# Interface mutations in a nanobody against a bacterial DUF5675 protein

The target is a bacterial DUF5675 domain-containing protein, and the sequence used here may cover only one domain of it. The binder is a 118-residue nanobody (VHH).

Target sequence: MHLLLTRRWFTLNSTIGDLTLDGQWLCFILEDVVRPSEAPKVYGATAIPYGCYEIALTHSPRFGRILPLLVGVPGFEGVRIHPGNTARDTEGCLLPGHSRTLDAVGQSRLAFASLFARLESAKLRAEKLTIEIVKG

Starting nanobody: QVQLVESGGGLVQAGGSLRLSCVVSGSISSVYIMGWYRQAPGKQRELVAAISSSGRTYYVDSVKGRFTISKDNAKKTVYLQMNSLKPEDTADYFCNLRDLASPEGDVWGQGTQVTVSS

Predicted starting complex, target first:
Amino acid sequence: MHLLLTRRWFTLNSTIGDLTLDGQWLCFILEDVVRPSEAPKVYGATAIPYGCYEIALTHSPRFGRILPLLVGVPGFEGVRIHPGNTARDTEGCLLPGHSRTLDAVGQSRLAFASLFARLESAKLRAEKLTIEIVKG
Amino acid sequence: QVQLVESGGGLVQAGGSLRLSCVVSGSISSVYIMGWYRQAPGKQRELVAAISSSGRTYYVDSVKGRFTISKDNAKKTVYLQMNSLKPEDTADYFCNLRDLASPEGDVWGQGTQVTVSS
């Protein structure tokens, strides 16, 4: 299973993109601010680099459940997909939603549940999970 | 360290049934996926069926409706009930465990042979 995150809406406070699978729209993804590669990283408020990352389904002690983890993200640790409506309390994490407003997503718990079900089904089929992050 | 021991293989006539067992020894987390794979001579190992710690299941199309994966948490055992067996089901069958709370790779059993005669 290969997911495509296309970053489309950039503000001084956040980044929102479309998450797709084989051209099918799944949800919006809210992230922190995308910064130029030469700019200083703002810890806790910087989106992860463009690229392709493997997703592992691992237990999160913080959330007490299995969450998707992006593996090997340069300069970042613990980058997960999890429910959340604003990027204020994330450190490069990906926050799914079914609707978007300025610097926010809505229905994040429902969007996450739907996405997680797809990821778990692919894992049961022994499929490798990847996400590619590109600029729209 | 986790070990997997398969049993229940053997010789059976086409149309017959077998039940494979996979006993888990050692500590595993509450979050895992277990599966049965098979490998026929000269072929690649392929997934047959999988079960998650929450009880969700998956079957490849060639066995759907004939095979059933199940688990017994108290016995730390995963089963593969194989019904309506065909000669093309002849293979070595392997149990697999992926503990999703661990960074370690998959754990494999030694395998058990299933031979289906026509």
């Amino acid at each position: 299973m290969h997911l495509l995150l296309t970053r489309r809406w950039f503000t001084l406070n956040s980044t929102i993109g479309d998450l797709t699978l084989d051209g099918q729209w799944l949800c919006f993804i809210l992230e922190d601010v995308v910064r130029p590669s030469e700019a200083p990283k703002v810890y806790g408020a910087t989106a992860i680099p463009y690229g392709c990352y493997e997703i592992a389904l691992t237990h999160s002690p913080r959330f007490g459940r299995i969450l998707p983890l992006l593996v090997g993200v340069p300069g970042f640790e613990g980058v997960r997909i999890h429910p959340g409506n604003t990027a204020r309390d994330t450190e490069g994490c990906l926050l799914p939603g079914h609707s978007r407003t300025l610097d926010a997503v809505g229905q994040s718990r429902l969007a996450f549940a739907s996405l997680f079900a797809r990821l778990e089904s692919a894992k049961l089929r022994a499929e490798k999970l990847t996400i590619e992050i590109v600029k729209g | 360290q986790v070990q997997l021991v398969e049993s229940g293989g053997g010789l059976v006539q086409a149309g017959g049934s077998l039940r494979l067992s996979c006993v888990v020894s050692g500590s595993i987390s509450s979050v895992y996926i277990m599966g049965w794979y098979r490998q026929a001579p000269g072929k690649q190992r392929e997934l047959v069926a999988a079960i998650s710690s929450s009880g969700r299941t998956y079957y490849v199309d060639s066995v759907k409706g004939r095979f059933t994966i199940s688990k017994d948490n108290a016995k730390k055992t995963v089963y593969l009930q194989m019904n309506s067996l065909k000669p093309e089901d002849t293979a070595d069958y392997f149990c697999n465990l992926r503990d999703l709370a661990s960074p370690e790779g998959d754990v494999w059993g030694q395998g058990t042979q299933v031979t289906v005669s026509s």

Numbering is sequential along each chain and follows no antibody scheme. The site on the target combines a helical part, where L124 lies among the polar residues E120, S121, K123 and R125, with a strand region that includes L57, H59 and I66.

In the starting nanobody, I33 of CDR1, framework residue L47, and A50, R56 and Y58 of CDR2 meet the helical part, with R98 of CDR3 nearby. Binder V31, L100 and A101 meet the strands. Each variant mutates the baseline, meaning the best nanobody so far, and is compared with it. All structures and binding outcomes are computed predictions, with no experiments behind them.

## Y58->A/L100->G

Y58->A/L100->G, when placed in the baseline, causes a large unfavorable shift in predicted binding. Binder Y58 normally rests against target L124 and R125, and binder L100 against target I66. The variant cannot be placed reliably on the target. Removing side-chain surface from both parts of the site is a likely cause, though the two effects cannot be separated.

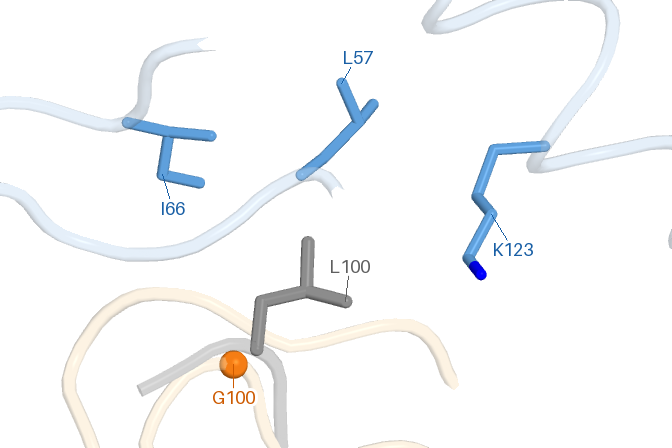
L100->G overlaid on the baseline pose near target L57, I66 and K123, with the old side chain gray, the new one orange and target residues blue. Throughout, dashed lines are the polar contacts of just the one model drawn; the discussion ignores those that don't recur across predictions.

## A50->L/Y58->F

The CDR2 pair A50->L/Y58->F greatly weakens modelled binding. Both original residues contact target L124, and the tyrosine also reaches target R125, whereas the variant has no dependable binding arrangement. Leucine may crowd a space that suits alanine, or the tyrosine hydroxyl may matter even when the ring is kept.

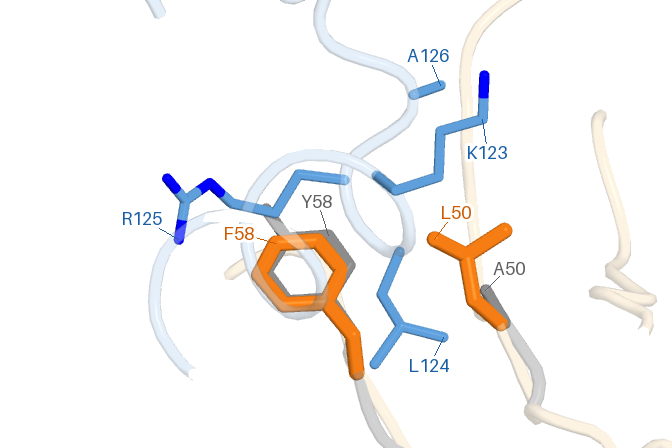
A50->L/Y58->F overlaid on the baseline pose, with target K123, L124, R125 and A126.

## V31->W

The V31->W variant is expected to bind about as well as the baseline. In CDR1, valine contacts target I66, and tryptophan keeps that contact while extending to target H59. The position evidently has room for a large ring, but the added contact brings no clear predicted benefit, so valine stays.

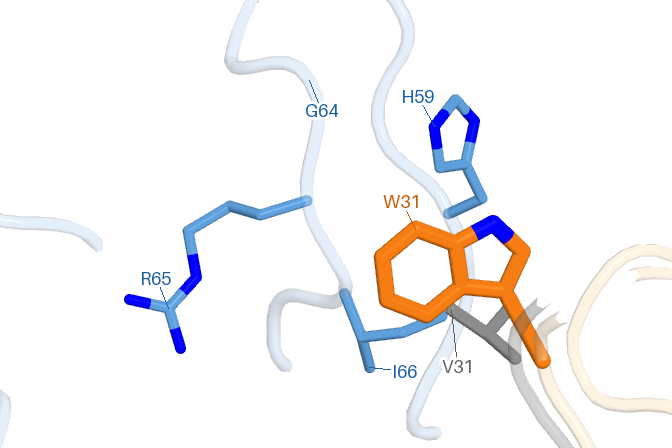
V31->W beside target H59, G64, R65 and I66.

## S52->R/R56->S

S52->R/R56->S is predicted to weaken binding severely. In the baseline, binder R56 forms a salt bridge with target E120, hydrogen-bonds to target S121 and lies against target L124, which binder S52 only grazes. The variant yields no trustworthy complex. Arginine offers both a charged tip and a long hydrocarbon stem, and their usefulness probably depends on exact placement within CDR2, although losing S52 may also contribute.

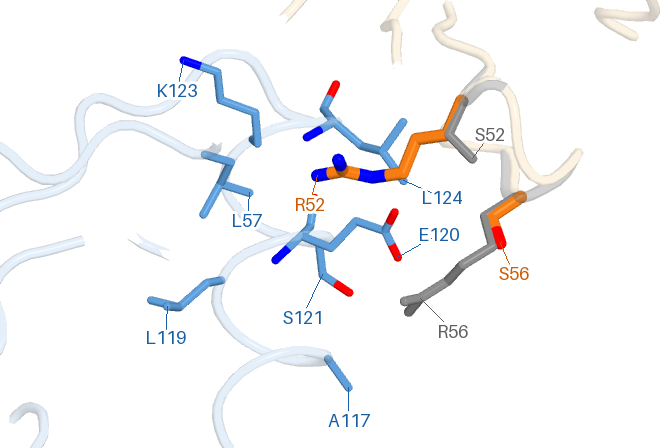
S52->R/R56->S overlaid on the baseline pose, with target residues including A117, E120, S121 and L124.

## S52->D

Introducing S52->D into the baseline shifts predicted binding sharply for the worse. The serine has only marginal contact with target L124, yet with aspartate the nanobody's position becomes uncertain. A carboxylate may be repelled by nearby target E120, or this spot may specifically suit a small, neutral hydroxyl.

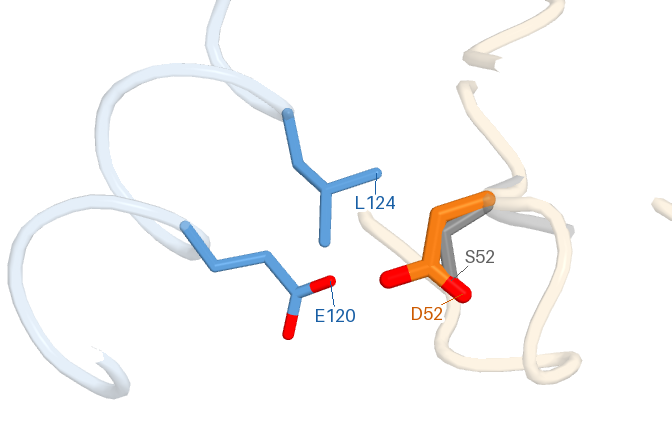
S52->D overlaid on the baseline pose near target E120 and L124.

## S52->L/Y58->T

The double mutation S52->L/Y58->T strongly weakens computed binding. It adds bulk where binder S52 skims target L124 and removes the ring that covers target L124 and R125. No reliable complex emerges. Every replacement of binder Y58 so far accompanies a large predicted loss, but each has come with a second mutation.

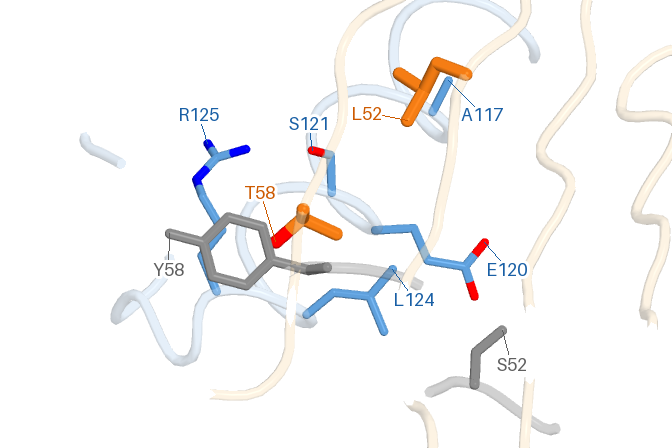
S52->L/Y58->T with target E120, S121, L124 and R125.

## I33->P

The I33->P variant is expected to bind far less tightly than the baseline. Binder I33 sits against target K123 and L124, and with proline the binding geometry is unresolved. Proline offers less hydrophobic reach and restricts the backbone, so it may both remove packing and distort the end of CDR1.

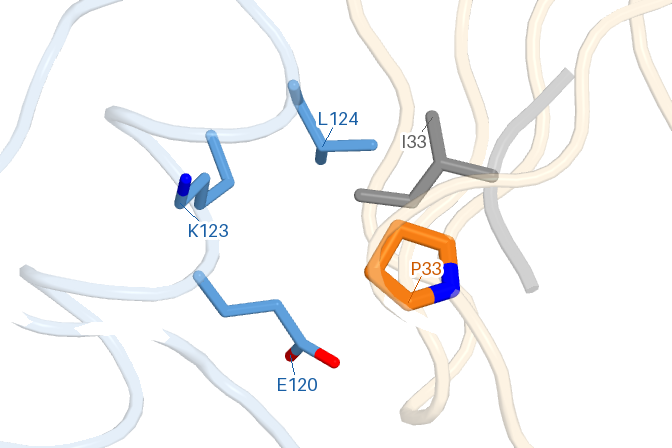
I33->P facing target E120, K123 and L124.

## S29->F/R98->Q

S29->F/R98->Q is predicted to strengthen binding greatly, and it becomes the baseline. Binder R98 holds a positive charge close to that of target K123, whereas the neutral Q98 hydrogen-bonds to the same lysine's backbone. Binder position 29 has no persistent target contact as either serine or phenylalanine.

The nanobody also shifts on the site. Its Y32 gains contacts with target L57, I66 and F116, while its V31 leaves target I66. Exchanging repulsion for a hydrogen bond is a plausible source of the gain, as is the new aromatic packing, but neither mutation can be credited alone.

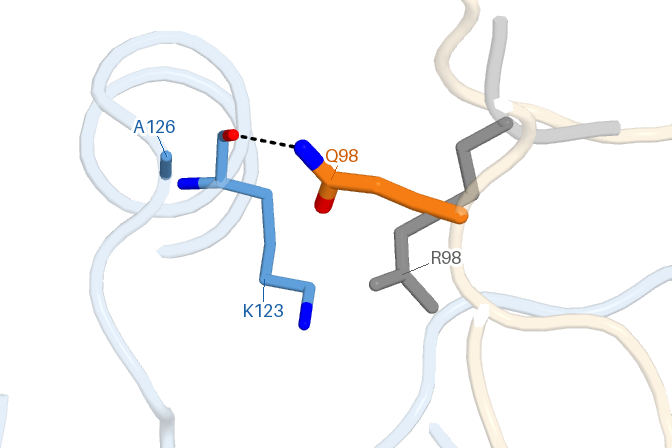
R98->Q beside target K123 and A126.

## S54->D

S54->D, when placed in the new baseline, shifts predicted binding unfavorably. Binder S54 lightly touches target E120, while aspartate keeps no stable target contact, and binder Y32 loses its contact with target F116. Repulsion between the two carboxylates may push this part of CDR2 away.

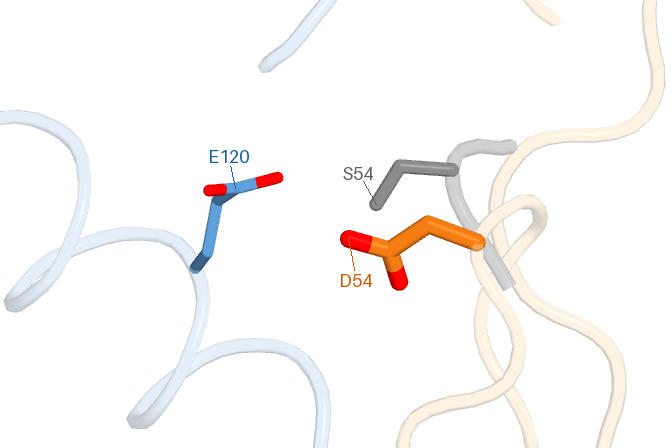
S54->D near target E120.

## Q98->L/S102->N

The CDR3 pair Q98->L/S102->N weakens modelled binding by a wide margin. Leucine's side chain cannot reproduce the glutamine's hydrogen bond to the target K123 backbone, and the variant has no well-defined placement. Binder S102 makes no lasting target contact, which points toward position 98, although an effect of asparagine on the loop remains possible.

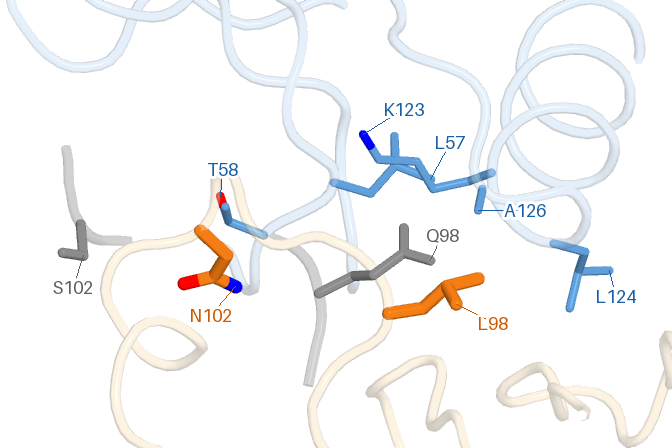
Q98->L/S102->N with target L57, T58, K123, L124 and A126.

## I51->L

The I51->L variant is expected to bind less tightly than the baseline. Either side chain only brushes target L124, and the differences appear elsewhere. Binder S52 settles against target L124, but binder Y32 loses target F116, binder D99 loses target A56, and binder Q98 loses its hydrogen bond to target K123. Altered branching may reposition CDR2 enough to disturb the other loops.

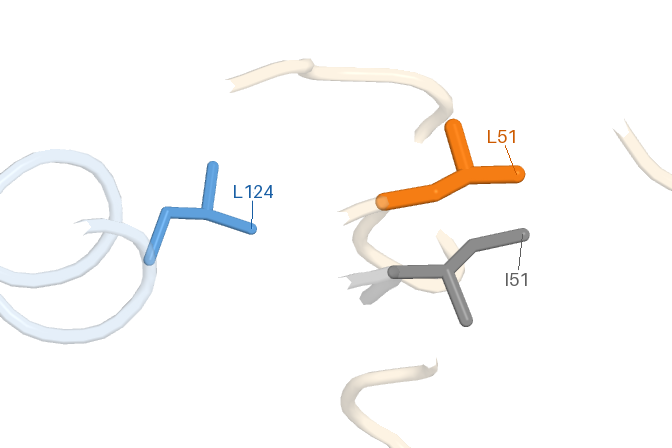
I51->L near target L124.

## S52->A/S54->N

S52->A/S54->N is predicted to weaken binding substantially. Binder N54 gains a hydrogen bond to target E120, while A52 gives up the serine's faint contact with that glutamate. Binder V31 returns to target I66, and binder L100 gains contact with target L57 and a backbone-to-backbone hydrogen bond with target H59.

However, binder Y32 loses its packing against target L57, I66 and F116. The new contacts apparently cannot make up for displacing this ring and removing the hydroxyl at position 52.

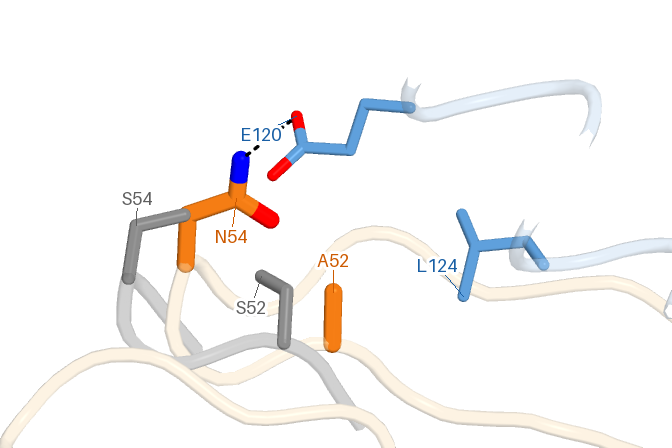
S52->A/S54->N beside target E120 and L124.

## D99->S

Placing D99->S in the baseline leaves predicted binding about where it is. Binder D99 contacts target A56, hydrogen-bonds to the target L57 backbone and forms a salt bridge with target K123. Serine maintains none of these. Binder Y32 also loses contact with target L57 and F116 and its hydrogen bond to target E120, while binder S52 gains packing against target L124.

The contacts do not explain why these losses cost so little, and they caution against reading too much into Y32 alone. The baseline keeps D99.

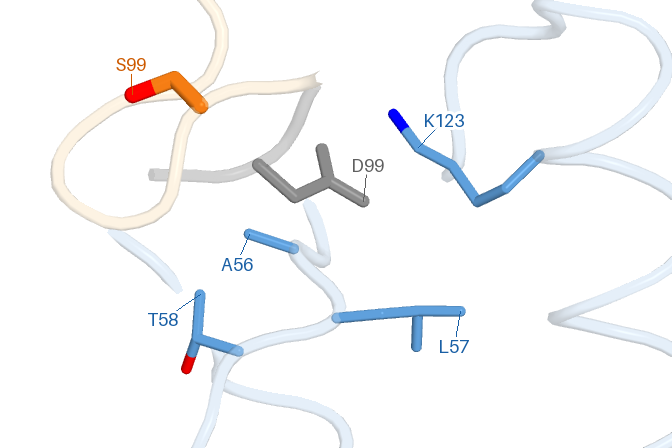
D99->S with target A56, L57, T58 and K123.

## S30->D

The CDR1 mutation S30->D strengthens predicted binding and is carried forward with S29->F/R98->Q. Serine rests against target H59, whereas aspartate only skims it, so closer packing does not account for the gain. Longer-range electrostatics or a change in loop preference could contribute, but neither is established.

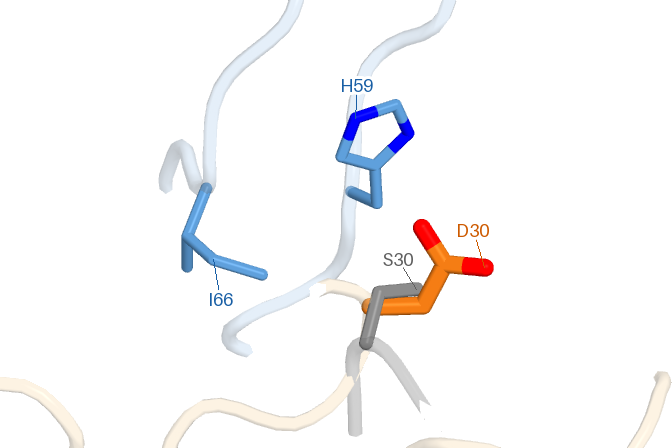
S30->D near target H59 and I66.

## Y32->S/I33->E

The Y32->S/I33->E variant is expected to bind much less tightly than the updated baseline. Binder Y32 lies against target L57, I66, F116 and E120 and hydrogen-bonds to the glutamate, while binder I33 covers target K123 and L124. No credible docking remains after mutation. Serine is probably too short to span strands and helix, and glutamate puts a charge against a largely nonpolar contact surface. Either change could dominate.

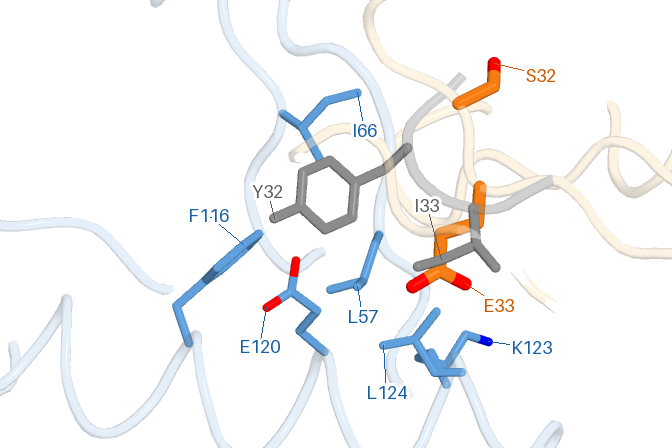
Y32->S/I33->E overlaid on the baseline pose, with target L57, I66, F116, E120, K123 and L124.

## I51->W/S52->G

I51->W/S52->G is predicted to weaken binding greatly. In this baseline, binder S52 both contacts and hydrogen-bonds to target E120, which glycine hardly reaches. Tryptophan loses the isoleucine's slight contact with target L124, and the nanobody adopts a different orientation. A bulky ring next to a flexible glycine may reshape CDR2, adding to the loss of the hydroxyl.

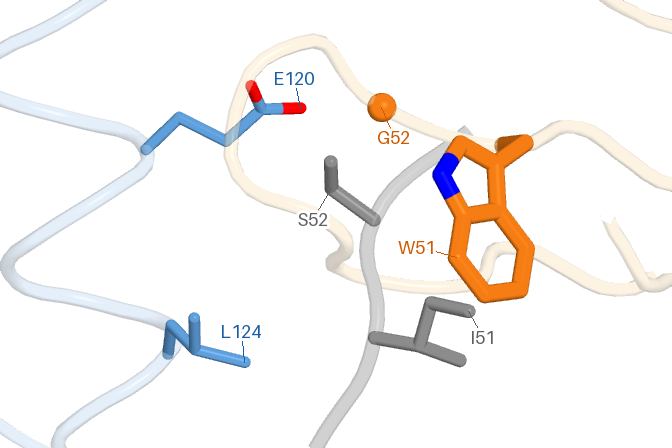
I51->W/S52->G with target E120 and L124.

## Q98->F

Q98->F, when placed in the baseline, shifts computed binding unfavorably. Phenylalanine preserves packing against target K123, and binder D99 gains packing there too, but the glutamine's hydrogen bond to the lysine backbone disappears. This single mutation suggests that the amide supplies something that nonpolar contact cannot replace.

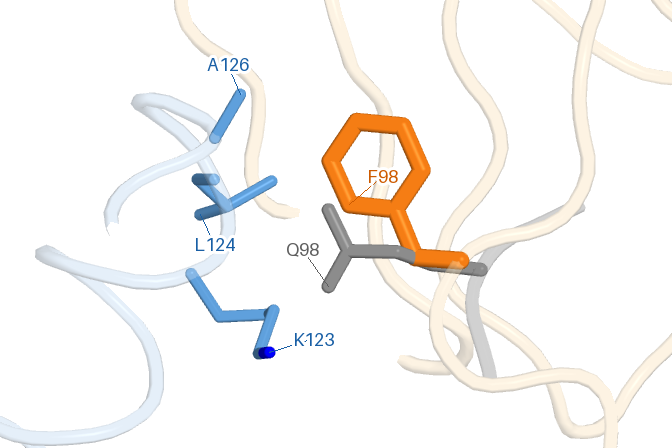
Q98->F beside target K123, L124 and A126.

## F29->S/Q98->R

The double reversion F29->S/Q98->R severely weakens predicted binding, even with binder D30 present. Binder F29 has only glancing contact with target H59 and I66, whereas binder Q98 touches target K123 and bonds to its backbone. The variant cannot be positioned with confidence. Renewed repulsion between arginine and lysine is a reasonable inference, though the phenylalanine's contribution is again not isolated.

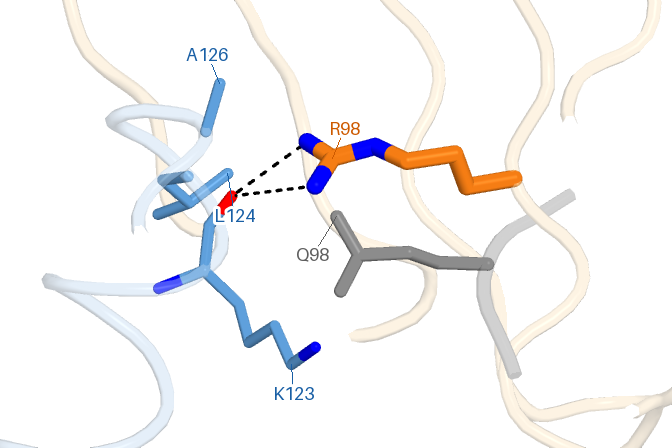
Q98->R beside target K123, L124 and A126.

## Final design: S29->F/S30->D/R98->Q

The best design overall carries S29->F/S30->D/R98->Q. It is predicted to bind far better than the starting nanobody, and its modelled interface is moderately confident.

Final nanobody: QVQLVESGGGLVQAGGSLRLSCVVSGSIFDVYIMGWYRQAPGKQRELVAAISSSGRTYYVDSVKGRFTISKDNAKKTVYLQMNSLKPEDTADYFCNLQDLASPEGDVWGQGTQVTVSS

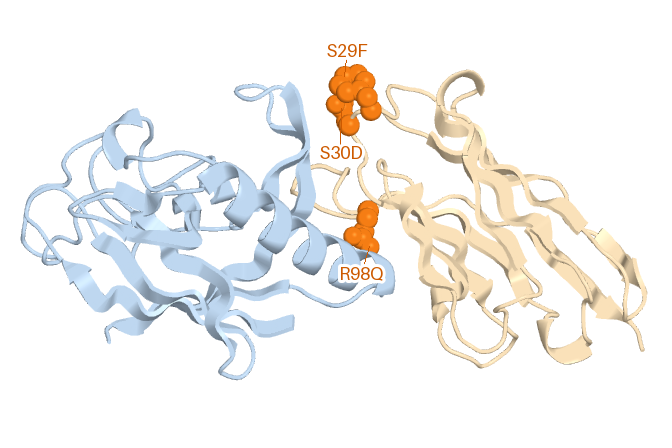
The final complex, with the target pale blue, the binder pale orange and side chains that differ from the start shown as orange spheres.

## What the predictions favor at this site

The predictions favor nonpolar cover around target L124, supplied by an aliphatic I33, a small A50 and an aromatic Y58 in the binder, with its L47 against target R125. Binder Y32 links this region to the hydrophobic patch of target L57, I66 and F116. Support for most of these preferences comes from modelled contacts and paired mutations, so their individual weights are uncertain.

The helix's charged residues appear to need well-placed polar partners. Target E120 is met by binder R56 and the hydroxyls of binder Y32, S52 and S54. Beside target K123, the favored residue at binder position 98 is glutamine, which is neutral and can bond to the backbone. Binder D30 is also favored, for unclear reasons, and F29 is retained without separate evidence. Binder positions 31 and 99 tolerate tryptophan and serine, respectively.

The predictions argue against positive charge at binder position 98, negative charge at 52 or 54, proline at 33 and replacement of I51. Extra contacts alone are a poor guide, and the favored design preserves the existing CDR2 fit while keeping like charges away from target E120 and K123.